Student: Which surface does the binder cover on this target, a bacterial polymerase nucleotidyl transferase domain-containing protein? These are the sequences.

Target: MDQRQIEKPIKKFLSSIPKHVKVEKVVLFGSFSKNKATTASDIDVFIVSNSFIKWDEDKRLDMLYKASRFIEPEIHPWGITLDEWQSANEFSLIGQARKKGKSINYDP

Starting minibinder: SIVERFRAEVRGVDAGTDPREVLRLLRLIDDYVNAGAPYLSRETLEQLKELIQRVASIHHAARRAQ

A model of the two together, with the target as the first chain:
């Protein structure tokens, strides 16, 4: 699948994120970033936002998983700050997304 | 080896595990990579990357199971 096939699920997911969370980047990674996704594949996505600075990671994930409910294909979300995005080692999960991921423009 | 020690911990978690504990394991491995990258072989870093990806998948399953 390509980016156009995930546009509707991603828009639905982003619209369900609370408005006070300012999304600064949306990055696909995994099979969707490589055009190897099947209909059963999850959409692996990083949400980059400095609104997360004072949130622990469990709180970020609780919110993101709630926002992902009832969306097909499944959203596999992570929430990180800009600094975490920039500073991660290339072999880490974030570093792999930074190196191999596809940034998409869904934010104003 | 550190890879074998992490593999043993990874075998101890699954979709029925508390997602917070799976996340803790994910972060433990990720922190080791970040701190140890200048000192670790490329082969070791690739093996740890694979484990990170596996634990991330387990974490997702565990969160969905709640």
């Amino acid at each position: 699948m390509d980016q156009r096939q995930i546009e509707k699920p991603i828009k639905k997911f982003l619209s369900s994120i609370p408005k006070h969370v300012k999304v600064e980047k949306v990055v696909l990674f995994g099979s969707f970033s490589k055009n190897k996704a099947t209909t059963a594949s999850d959409i692996d996505v990083f949400i980059v936002s400095n609104s997360f600075i004072k949130w622990d990671e469990d709180k970020r994930l609780d919110m993101l998983y709630k926002a992902s409910r009832f969306i097909e294909p499944e959203i596999h979300p992570w929430g990180i700050t800009l600094d975490e995005w920039q500073s991660a080692n290339e072999f880490s999960l974030i570093g792999q997304a930074r190196k191999k991921g596809k940034s998409i423009n869904y934010d104003p | 080896s550190i890879v074998e020690r992490f593999r043993a911990e990874v075998r101890g978690v699954d979709a029925g595990t508390d997602p917070r504990e799976v996340l803790r394991l994910l972060r433990l491995i990720d922190d080791y990579v970040n701190a140890g990258a200048p000192y670790l072989s490329r082969e070791t870093l690739e093996q740890l990357k694979e484990l990170i990806q596996r634990v991330a998948s387990i974490h997702h399953a565990a969160r969905r199971a709640q």

Tutor: Its second and third helices cover a patch of target helices, strands and loops. The patch includes acidic Glu57, Asp58 and Asp62, aromatic Tyr65, Trp78 and Phe91, and aliphatic Leu61 and Leu93. All the structures and binding effects we discuss are computed predictions, not experimental measurements.

Student: The first mutant changes the binder's Val33 to Met and Arg63 to Ala. Val33 rests on the target's Phe91, while Arg63 forms salt bridges with Asp58 and Asp62 and touches Leu61 and Tyr65. What happens?

Tutor: The pair is predicted to diminish binding sharply, leaving no reliable pose. Methionine may crowd Phe91, and alanine gives up most of arginine's reach, but their effects cannot be separated. The starting sequence remains our working design.

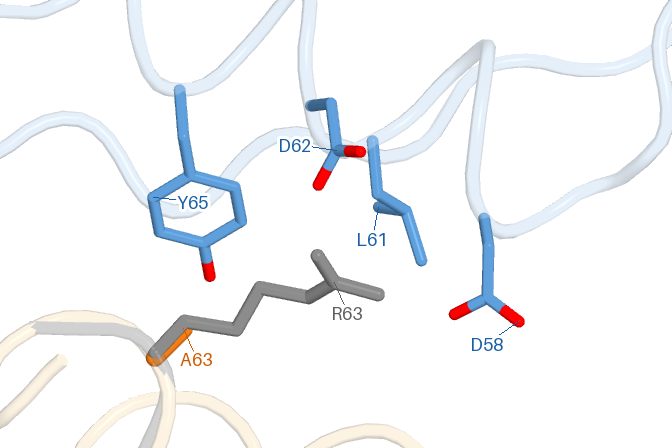
Arg63 to Ala, overlaid on the earlier pose near Asp58, Leu61, Asp62 and Tyr65, with the old side chain gray, the new one orange and target residues blue. Only one of the repeated predictions is pictured each time, with dashes for its possible hydrogen bonds; some don't hold up in repeat predictions, and the text doesn't count them.

Student: What about the binder's Arg20 to Lys? The arginine lies against the target's Asp58.

Tutor: That is predicted to boost binding, so it enters the working design. Lysine keeps the positive charge and the Asp58 contact. Elsewhere, the binder's Leu23 reaches Asp58 and Arg42 reaches Phe91, while Arg63 leaves Leu61. A small adjustment in seating may be responsible, since the local contact explains little.

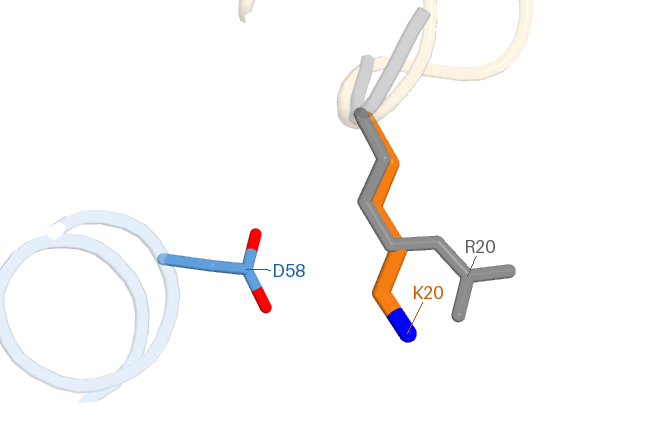
Arg20 to Lys beside the target's Asp58.

Student: Next come His59 to Phe and Arg64 to Tyr together. His59 touches the target's Leu61 and Trp78, and Arg64 now touches Glu74.

Tutor: The predicted result is a boost in binding, and both are kept. Phe59 adds Tyr65 to the histidine's partners. Tyr64 lies against Tyr65, Glu74, Ile75 and His76, hydrogen bonding to Ser68 and the Ile75 backbone. The binder's His60 also gains a hydrogen bond to Trp78, though Lys20 leaves Asp58. Aromatic rings probably suit this ring-rich patch, but the credit belongs to the pair.

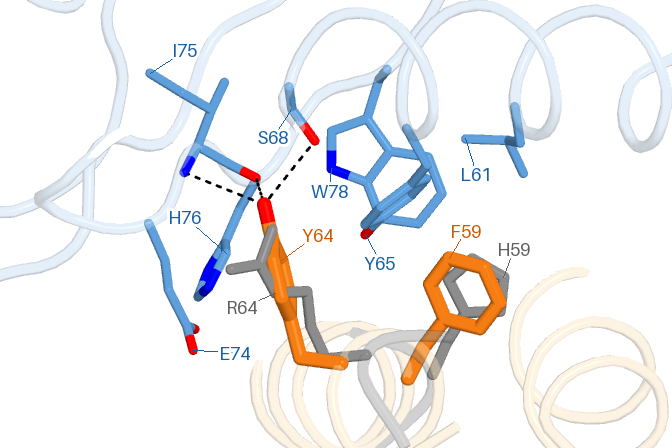
His59 to Phe and Arg64 to Tyr among the target's Leu61, Tyr65, Ser68, Glu74, Ile75, His76 and Trp78.

Student: The binder's Leu45 sits against the target's Phe91. How does Leu45 to Phe fare?

Tutor: It is predicted to diminish binding greatly and is dropped. Phe45 still meets Phe91, but the binder's Val33 loses its contacts with Asn89, Phe91 and Ser92. The larger ring seems to disturb how the neighboring helix meets that loop, despite some new contacts elsewhere.

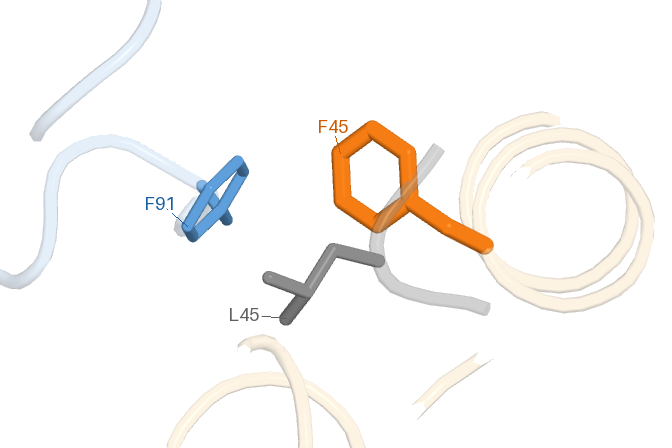
Leu45 to Phe next to the target's Phe91.

Student: And Leu26 to Ile, where the binder's leucine leans on the target's Trp78?

Tutor: Predicted binding is severely diminished, with no dependable pose, so leucine stays. The two side chains are the same size, but isoleucine branches next to the backbone. That shape may fit Trp78 poorly or sit less comfortably in the helix.

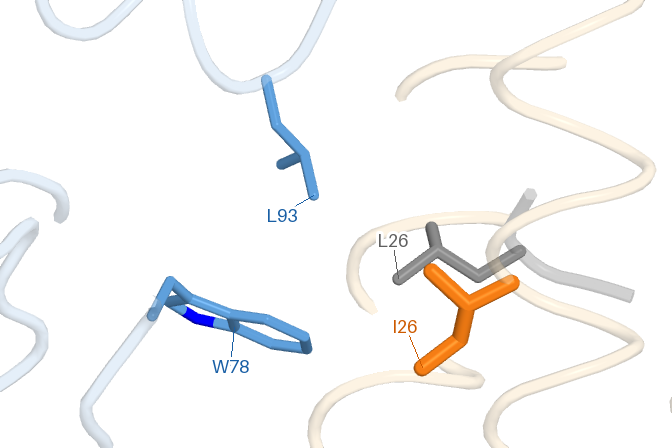
Leu26 to Ile near the target's Trp78 and Leu93.

Student: The binder's Asp30 touches the target's Ser92 and now hydrogen bonds to the Leu93 backbone. What does Asp30 to Thr do?

Tutor: Threonine is predicted to diminish binding drastically, and the docking becomes uncertain. We keep aspartate. Its carboxylate is well suited to accepting a hydrogen bond from a backbone NH, and threonine's hydroxyl probably cannot reproduce that geometry.

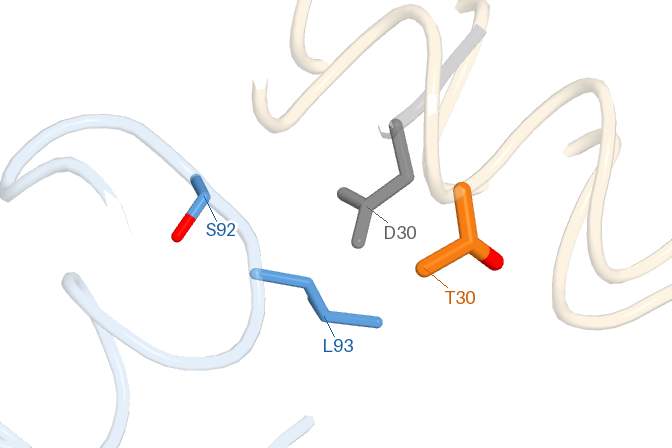
Asp30 to Thr by the target's Ser92 and Leu93.

Student: Now take Lys49 to Ala with Gln53 to Leu. Lys49 contacts the target's Phe91 and Gln96 and sits near its Lys100. Gln53 only grazes Gln96.

Tutor: Together they are predicted to boost binding, and both join the working design. Ala49 still touches Phe91, and its backbone hydrogen bonds to Gln96. Leu53 settles against Phe29 and Gln96. Removing a positive charge near Lys100 could help, as could the added hydrophobic contact, although the binder's Arg42 now approaches the like-charged Lys99.

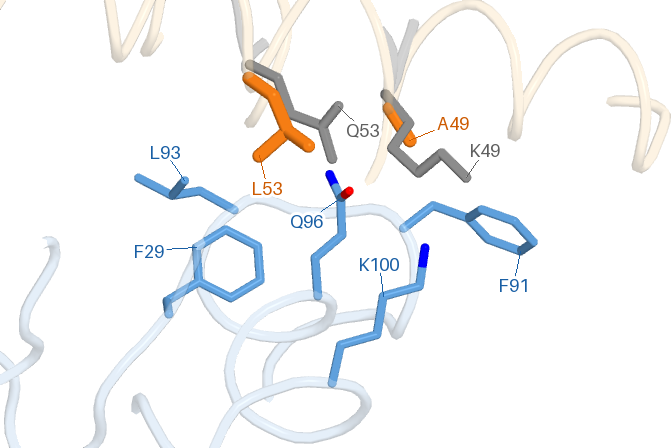
Lys49 to Ala and Gln53 to Leu with the target's Phe29, Phe91, Leu93, Gln96 and Lys100.

Student: Suppose we combine Asp30 to Ile and Arg63 to Asn. Asp30 still holds the target's Ser92 and Leu93 backbone, and Arg63 pairs with Asp62 and touches Tyr65.

Tutor: This mutant is predicted to diminish binding steeply and has no trustworthy pose, so it is set aside. Isoleucine's side chain cannot hydrogen bond, which fits the threonine result, but the shorter residue at 63 may contribute too.

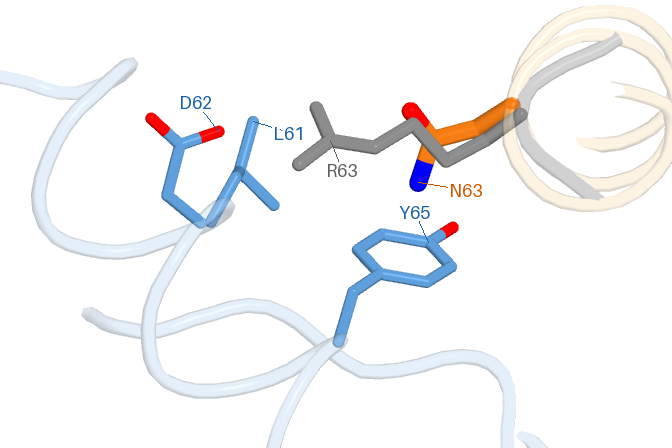
Arg63 to Asn, overlaid on the earlier pose near the target's Leu61, Asp62 and Tyr65.

Student: What about Leu26 to Glu with Asp30 to Phe? Those are the binder residues on the target's Trp78 and its Ser92 and Leu93.

Tutor: Binding is predicted to be heavily diminished, again without a credible pose, and neither is kept. A charge replaces the hydrophobic partner of Trp78, and a bulky ring replaces a hydrogen bond acceptor. Either could be enough.

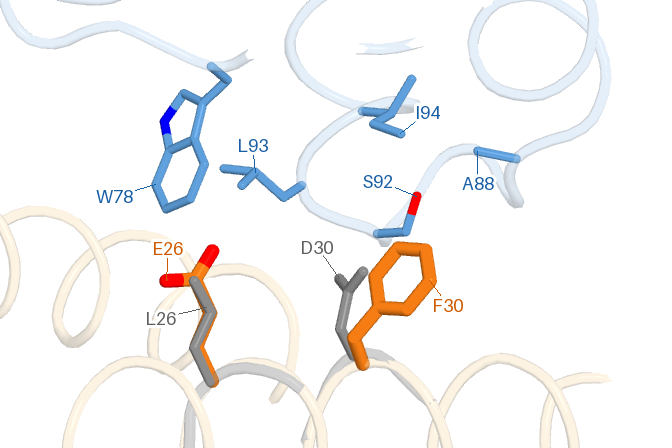
Leu26 to Glu and Asp30 to Phe, overlaid on the earlier pose near the target's Trp78, Ala88, Ser92, Leu93 and Ile94.

Student: Then there is Asn34 to Tyr with Phe59 to Leu. Asn34 hydrogen bonds to the target's Asn89 backbone, and Phe59 covers Leu61, Tyr65 and Trp78.

Tutor: These are predicted to diminish binding, so the working design stands. Tyr34 touches Ala88 and Asn89 without the hydrogen bond, while Leu59 retains only Trp78. Both losses are plausible causes.

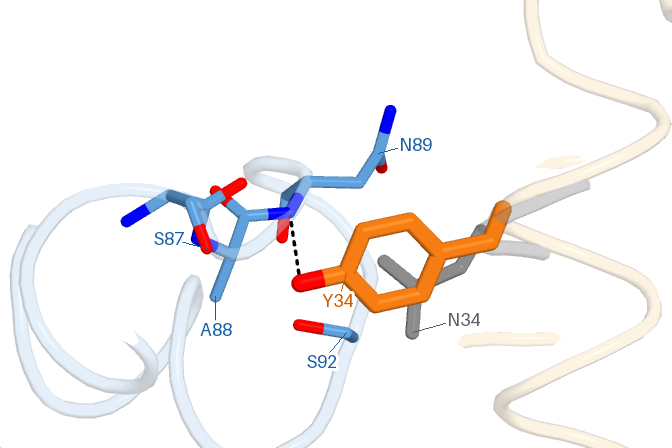
Asn34 to Tyr along the target's Ser87, Ala88, Asn89 and Ser92.

Student: How do Ile52 to Val and Arg63 to Gln compare? Ile52 rests on the target's Leu93, and Arg63 has its Asp62 salt bridge and Tyr65 contact.

Tutor: Predicted binding is essentially unchanged, and the mutations are not adopted. Val52 still reaches Leu93, and Gln63 keeps Tyr65 without the salt bridge. That bridge therefore looks dispensable here, which cautions against blaming its loss for the earlier alanine and asparagine results.

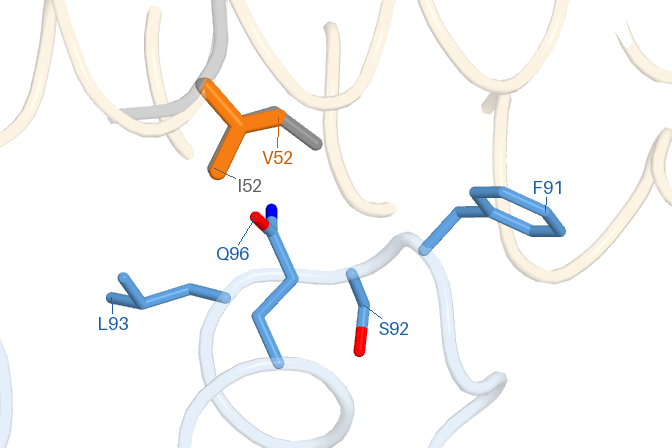
Ile52 to Val near the target's Phe91, Ser92, Leu93 and Gln96.

Student: The binder's Leu53 touches the target's Phe29 and Gln96. What comes of Leu53 to Met?

Tutor: It is predicted to leave binding about level, so leucine remains. Methionine keeps both partners and also reaches Leu93. Its flexible chain seems to fit, but the extra contact brings no evident benefit.

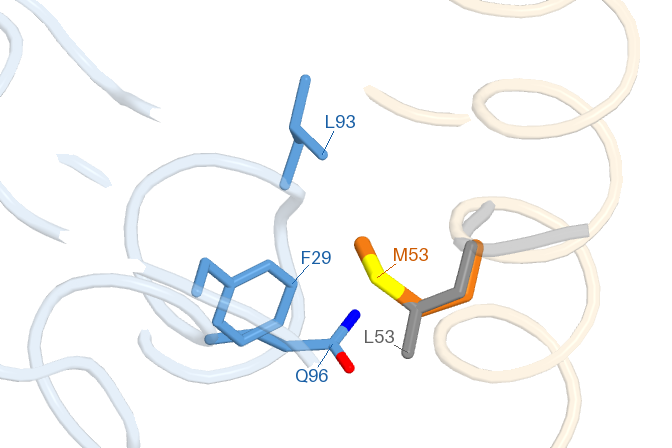
Leu53 to Met among the target's Phe29, Leu93 and Gln96.

Student: And Arg27 to Asp? The binder's arginine lies against the target's Glu57 and forms a salt bridge with it.

Tutor: The prediction shows no appreciable change in binding, and Arg27 stays. Asp27 loses the bridge and puts a negative charge near Glu57, so the contacts don't explain this tolerance. Perhaps surrounding water screens the charges.

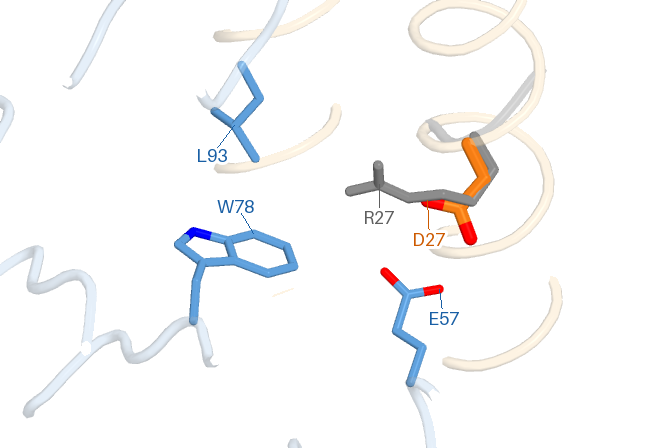
Arg27 to Asp with the target's Glu57, Trp78 and Leu93.

Student: What if the binder's Leu53, on the target's Phe29 and Gln96, goes back to Gln?

Tutor: Binding is predicted to hold steady, and we carry on with leucine. Gln53 touches both residues and hydrogen bonds to Gln96. Because this reversal costs so little, Lys49 to Ala probably supplied most of that pair's earlier gain.

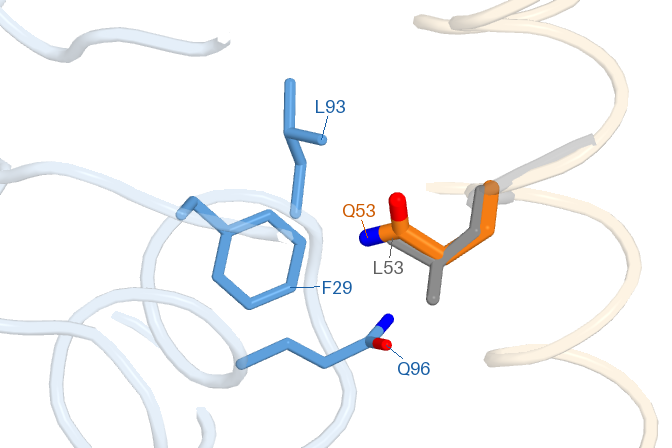
Leu53 to Gln near the target's Phe29, Leu93 and Gln96.

Student: Consider Leu45 to Ile with Leu53 to Tyr. Leu45 meets the target's Phe91, and Leu53 meets Phe29 and Gln96.

Tutor: The combination is predicted to diminish binding by a wide margin and is discarded. Ile45 keeps Phe91, but Tyr53 finds no stable partner. The binder's Val33 also leaves Asn89, and Arg42 leaves Phe91. A rigid ring may not fit at 53, or isoleucine's branching may unsettle the loop contacts.

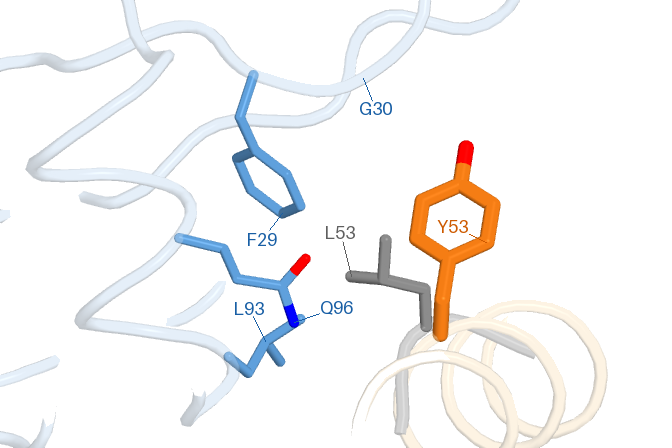
Leu53 to Tyr by the target's Phe29, Gly30, Leu93 and Gln96.

Student: What about Leu23 to Pro? The binder's leucine touches the target's Glu57, Leu61 and Trp78.

Tutor: Proline is predicted to diminish binding substantially, so it is not kept. It makes no lasting target contact, and the binder's Arg27 lies less closely against Glu57. Proline lacks both leucine's reach and a backbone NH, so it probably removes packing while distorting the helix.

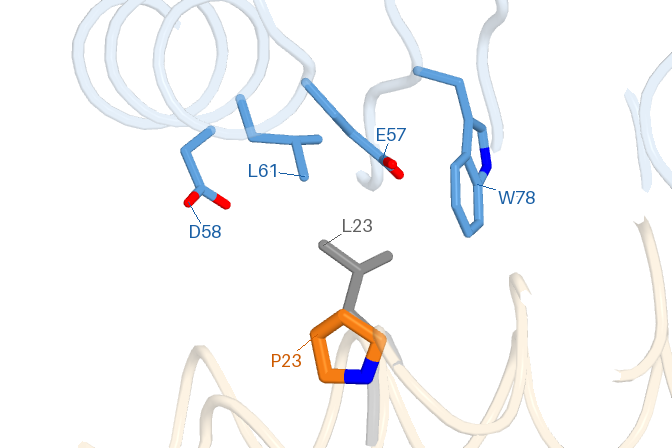
Leu23 to Pro near the target's Glu57, Asp58, Leu61 and Trp78.

Student: Which design comes out best overall?

Tutor: The working design, carrying Arg20 to Lys, Lys49 to Ala, Gln53 to Leu, His59 to Phe and Arg64 to Tyr. Together these are predicted to boost binding greatly over the start, with a confidently modelled interface.

Final sequence: SIVERFRAEVRGVDAGTDPKEVLRLLRLIDDYVNAGAPYLSRETLEQLAELILRVASIFHAARYAQ

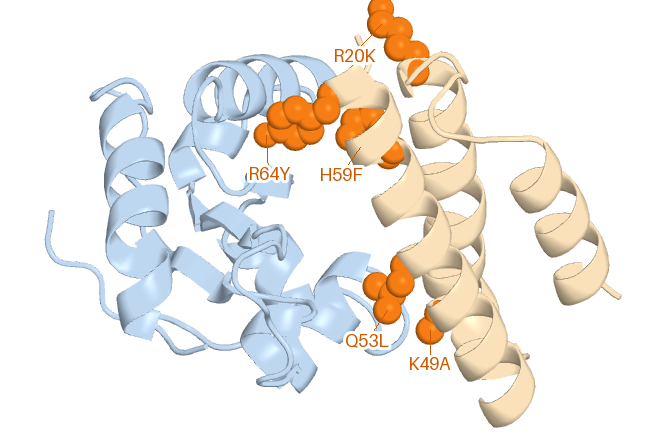
The final complex, with the target pale blue, the binder pale orange and side chains that differ from the start as orange spheres.

Student: So what does this target want from a binder?

Tutor: The predictions favor leucines at binder positions 23 and 26 against the target's Trp78, and the aromatic pair Phe59 and Tyr64 around its Tyr65, with His60 hydrogen bonding nearby. Along the target loop leading to Leu93, they favor Asp30 and probably Asn34 as backbone hydrogen bond partners, with Val33 and Leu45 against Phe91. Position 49 appears to prefer a small, uncharged residue to lysine.

There is more freedom at 53, where leucine, methionine and glutamine all serve, and the salt bridges from 27 and 63 look optional. The changes to avoid are proline at 23, isoleucine at 26, replacing Asp30, and extra bulk at 45, where a side chain can keep its own contact yet cost a neighbor its fit.